Biochemist: The target is a response regulator from Actinomycetes: MTATPGRRLRIIIADDQASVRQGLELLLGALPDFDVVAAAADGRQAVDQVAEHHPDAILLDLHMPVMDGVEATRILTAEHPEVAIVVLTTYFDDASVLDALRGGARSYLTKDADRKDIAHALRAAADGLAVFDPRVHAALLSA

The starting binder is a nanobody: QVQLQESGGGLVQAGGSLRLSCAASGNSLLRYIMGWYRQAPGKEREFVAAISSDGSTYYADSVKGRFTISRDNAKNTVYLQMNSLKPEDTAVYYCASLLGGYWGQGTQVTVSS

Where does it sit?

Structural biologist: Against a helical stretch carrying the target's G23, L24, L26 and L27, beside a charged patch formed by its D112, D114, R115 and D117. Numbering is sequential along each chain, not by an antibody scheme. Every structure and binding outcome here is predicted, and none is measured.

Biochemist: Would L to S at binder position 30 be expected to raise or lower binding?

Structural biologist: L30, in CDR1, has no stable target contact, and predicted binding is about unchanged. Serine makes none either, so leucine stays.

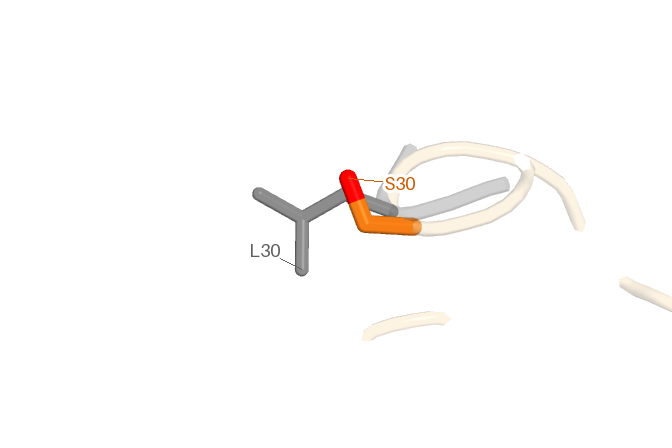
L to S at position 30, old side chain gray and new orange, with no target residue (blue elsewhere) near enough to draw. Dashes in these pictures mark polar contacts in a single prediction; only those that persist from model to model count as bonds in the text.

Biochemist: Does L to W at position 99 weaken or strengthen the grip?

Structural biologist: This CDR3 leucine nestles against the target's L24, K111 and I118. Tryptophan greatly weakens the predicted grip. The mutant has no reliable pose, perhaps because the ring is too bulky.

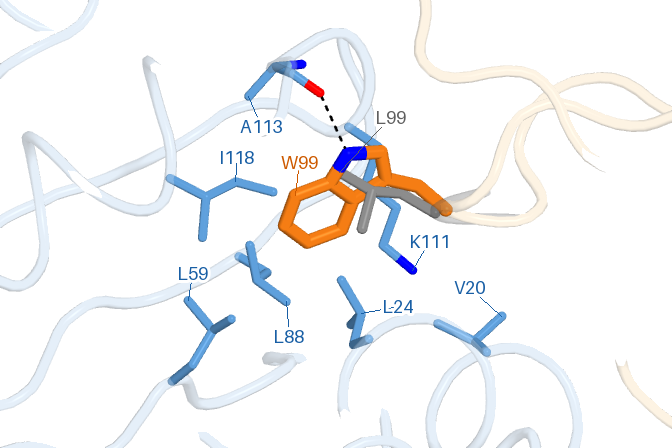
L to W at position 99, with target residues including L24, K111 and I118.

Biochemist: Is binding lower or higher after Y to I at position 32 plus S to K at 53?

Structural biologist: Y32 in CDR1 rests on target D112, and S53 in CDR2 hydrogen-bonds to target D114. Predicted binding is lower. The mutant cannot be placed confidently, and neither mutation can be blamed alone.

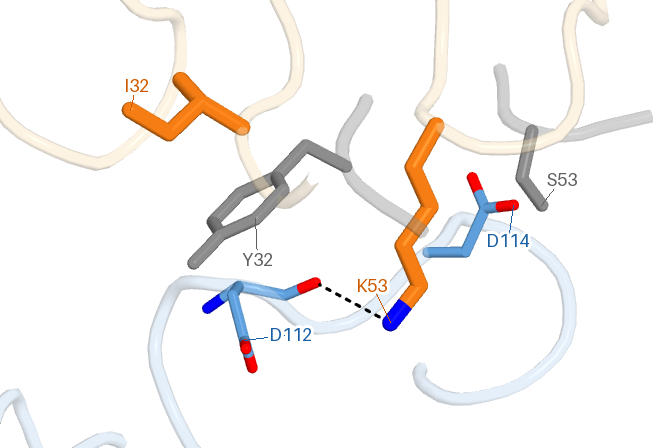
Y to I at position 32 and S to K at 53, with target D112 and D114.

Biochemist: What about S to N at position 53 alone, replacing that partner of target D114?

Structural biologist: Binding is expected to stay much the same. Asparagine lies against D114 without the hydrogen bond, suggesting that bond matters little. Serine stays.

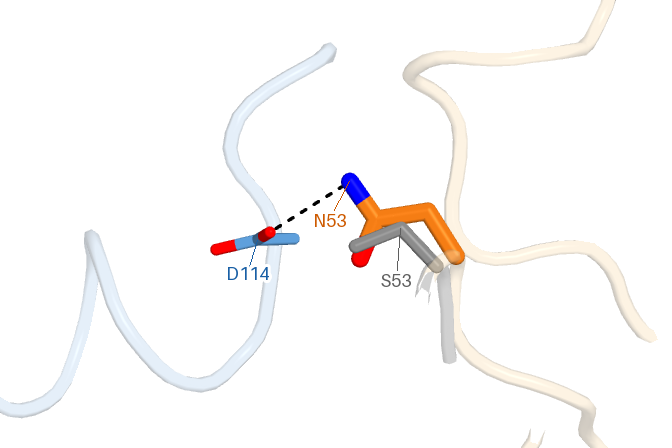
S to N at position 53, with target D114.

Biochemist: How do S to D at position 52 and G to Q at 100 affect the grip?

Structural biologist: S52 in CDR2 has no lasting contact, and G100 in CDR3 only grazes the target's Q17 and V20. The pair greatly strengthens the predicted grip, giving the best design so far. D52 meets target L27 and forms a salt bridge with R115, while Q100 hydrogen-bonds to the target's K111 backbone. The pose shifts, adding a salt bridge from binder R31 to D114 and backbone hydrogen bonds from binder L98 to S19 and V20, though some framework contacts go. Either mutation, or both, could be responsible.

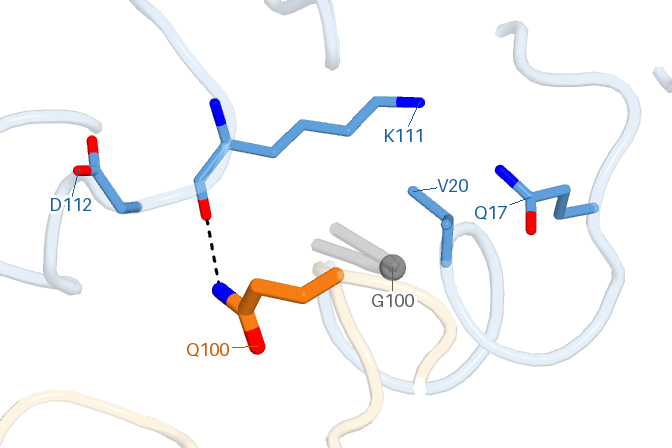
G to Q at position 100, with target Q17, V20, K111 and D112.

Biochemist: From there, is binding lower or higher after R to D at position 31?

Structural biologist: R31, in CDR1, pairs with the target's D114 and D117. Computed binding is far lower. Aspartate holds no steady contact, probably because those acids repel it.

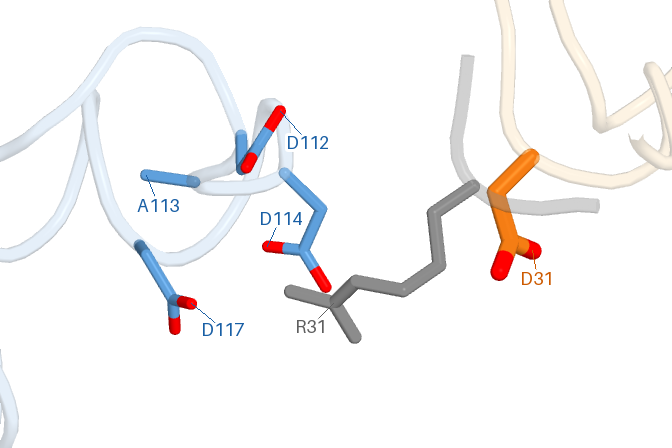
R to D at position 31, with target D112, A113, D114 and D117.

Biochemist: Would R to T at position 31 with L to I at 98 raise or lower binding?

Structural biologist: R31 has those salt bridges, while L98 in CDR3 adds contact with target Q22 and G23 to its backbone bonds. The prediction is a large drop. Both replacements merely brush the target, so either loss may contribute.

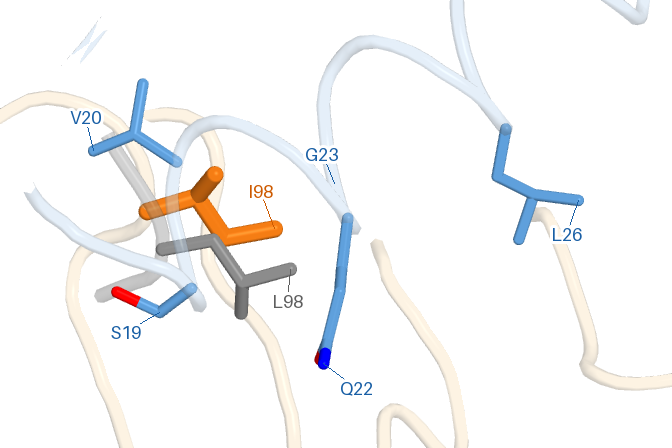
L to I at position 98, with target residues including S19, V20 and G23.

Biochemist: Does Y to R at position 32 weaken or strengthen the grip?

Structural biologist: Y32 now hardly reaches target D112. Arginine strengthens the modelled grip and is carried forward. It forms a salt bridge with D112, so matching charge is the likely reason.

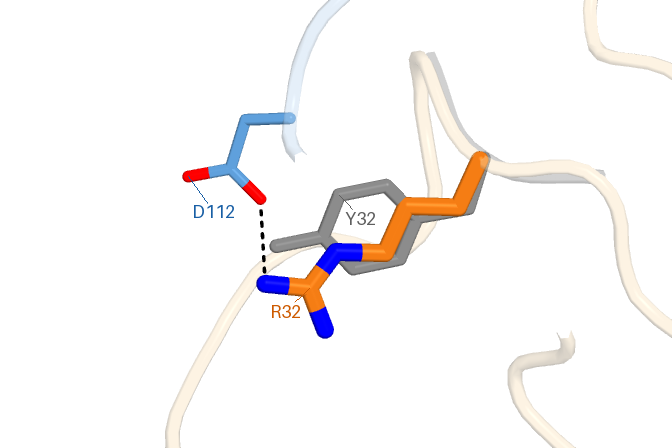
Y to R at position 32, with target D112.

Biochemist: On this background, is binding lower or higher after L to S at position 30?

Structural biologist: Leucine still lacks a stable contact, and predicted binding is essentially the same. Serine finds no partner either and is not kept.

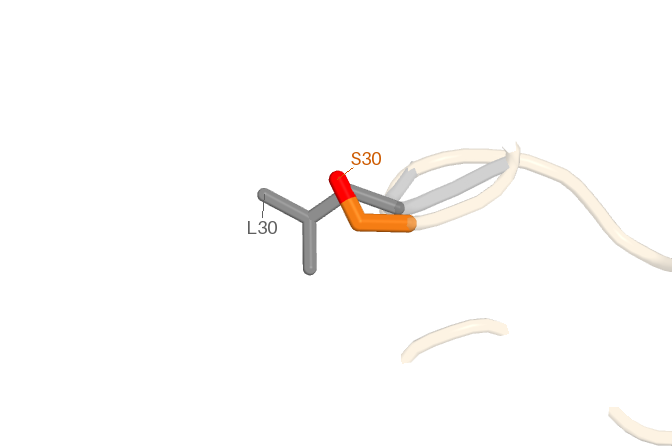
L to S at position 30, with no target residue close enough to show.

Biochemist: Would L to Y at position 98 raise or lower binding?

Structural biologist: L98 sits over target G23, its backbone bonded to S19 and V20. Tyrosine is expected to lower binding sharply. No dependable pose emerges; the ring may be too large to fit so near the helix.

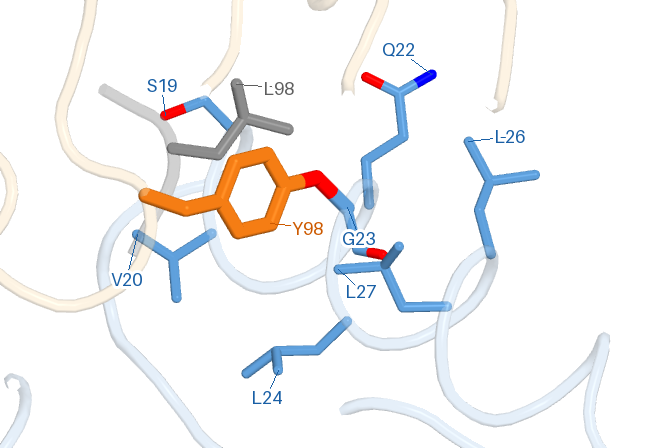
L to Y at position 98, with target residues including S19, V20 and G23.

Biochemist: What does I to V at position 33 do to the grip?

Structural biologist: I33, in CDR1, presses against the target's L26 and L27. Valine greatly weakens the predicted grip. It reaches only L27, and binder R31 loses its bridge to D117. Isoleucine's extra carbon apparently helps seat the wider interface.

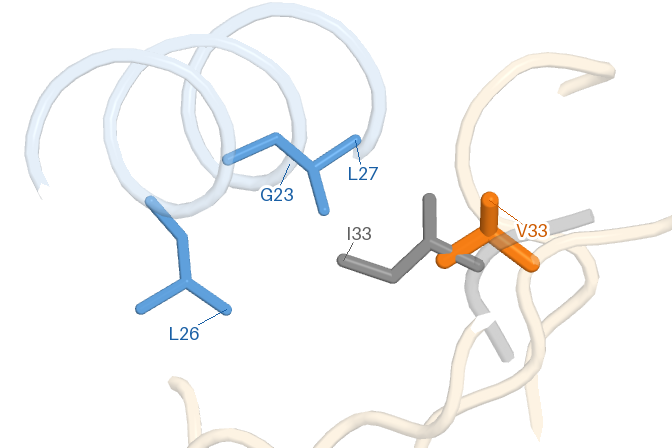
I to V at position 33, with target G23, L26 and L27.

Biochemist: Is binding lower or higher after Y to F at position 58 plus Q to G at 100?

Structural biologist: Y58, in CDR2, touches target L26 and A30 and hydrogen-bonds to R115; Q100 bonds to the target's K111 backbone. Predicted binding is lower. The pose shifts and both hydrogen bonds vanish, though phenylalanine still packs against the helix. Either loss could matter.

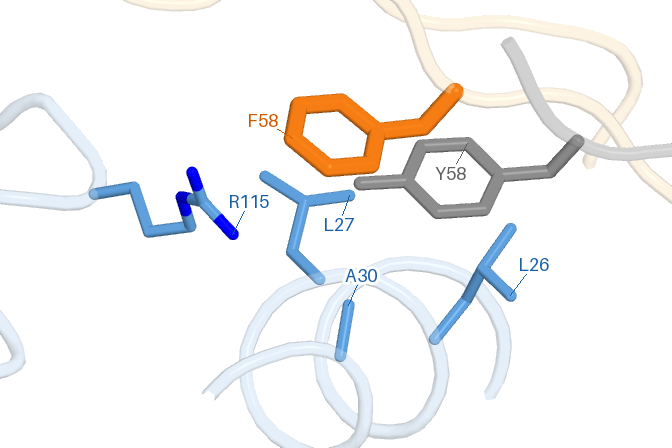
Y to F at position 58, with target L26, L27, A30 and R115.

Biochemist: Would G to N at position 101 raise or lower binding?

Structural biologist: G101, in CDR3, skims the target's Q17, S19 and V20. Asparagine raises predicted binding and joins the best design so far. It lies against Q17 and hydrogen-bonds to S19, plausibly engaging a polar edge that glycine leaves unused.

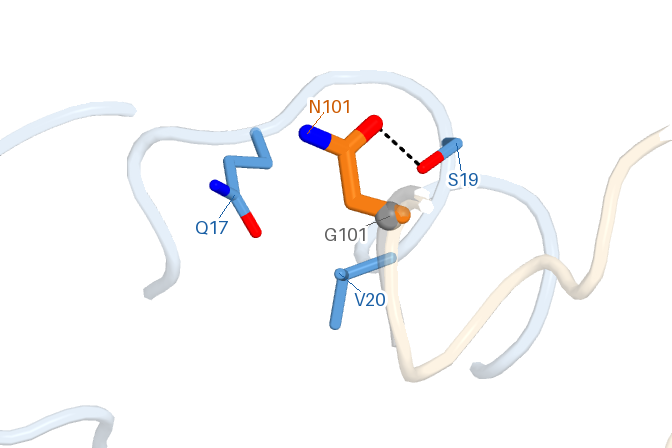
G to N at position 101, with target Q17, S19 and V20.

Biochemist: Do R to Y at position 31 and D to Y at 54 weaken or strengthen the grip?

Structural biologist: R31 bridges to target D114 and D117, and D54 in CDR2 to target R115. The modelled grip weakens. Both tyrosines touch D114, and Y54 also hydrogen-bonds to it and meets R115, but this probably cannot replace the salt bridges.

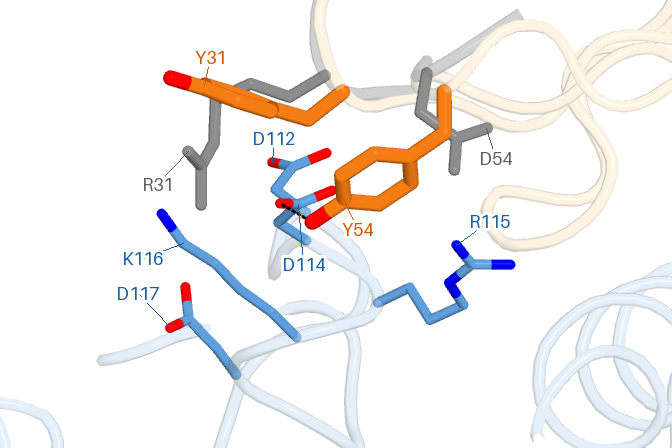
R to Y at position 31 and D to Y at 54, with target residues including D114, R115 and D117.

Biochemist: Is binding lower or higher after L to K at position 98 plus Q to K at 100?

Structural biologist: L98 covers target G23 and bonds to S19 through its backbone, while Q100 holds the target's K111 backbone. Predicted binding is far lower. Without a trustworthy pose, contacts cannot explain it, though burying charge may be costly.

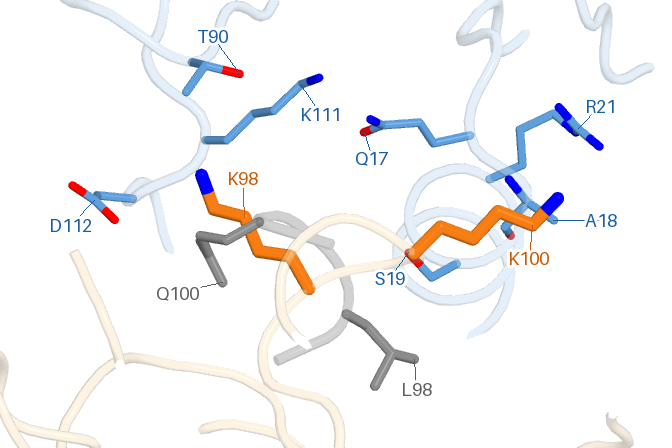
L to K at position 98 and Q to K at 100, laid onto the earlier pose, with target residues including S19, K111 and D112.

Biochemist: Which design is best overall?

Structural biologist: The one carrying R32, D52, Q100 and N101, predicted to bind far better than the start, with a confidently modelled interface: QVQLQESGGGLVQAGGSLRLSCAASGNSLLRRIMGWYRQAPGKEREFVAAIDSDGSTYYADSVKGRFTISRDNAKNTVYLQMNSLKPEDTAVYYCASLLQNYWGQGTQVTVSS

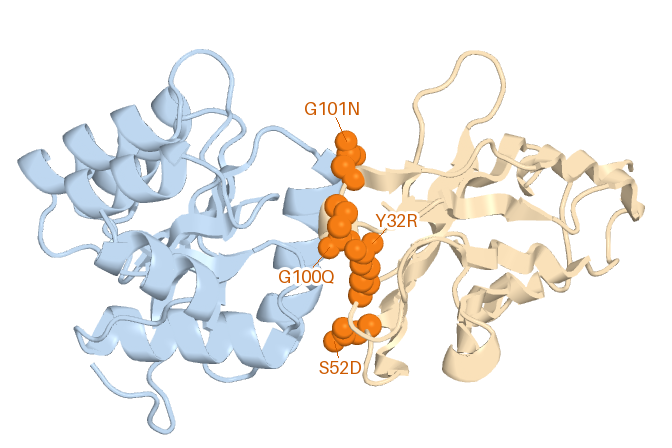
The final complex, target pale blue and binder pale orange, with changed side chains as orange spheres.

Biochemist: So what does this target want from a binder?

Structural biologist: The predictions favor a closely fitted hydrophobic center, with binder I33, L98 and L99 on the target helix, flanked by F47 and Y58. Around it they favor complementary charges: arginines at 31 and 32 for the target's aspartates, and aspartates at 52 and 54 for its R115. Amides at 100 and 101 supply hydrogen bonds, although the gain from Q100 is not separated from that of D52. Positions 30 and 53 tolerate serine and asparagine respectively. The predictions argue against large aromatics at 98 or 99, a shorter side chain at 33, and giving up the positive charge at 31.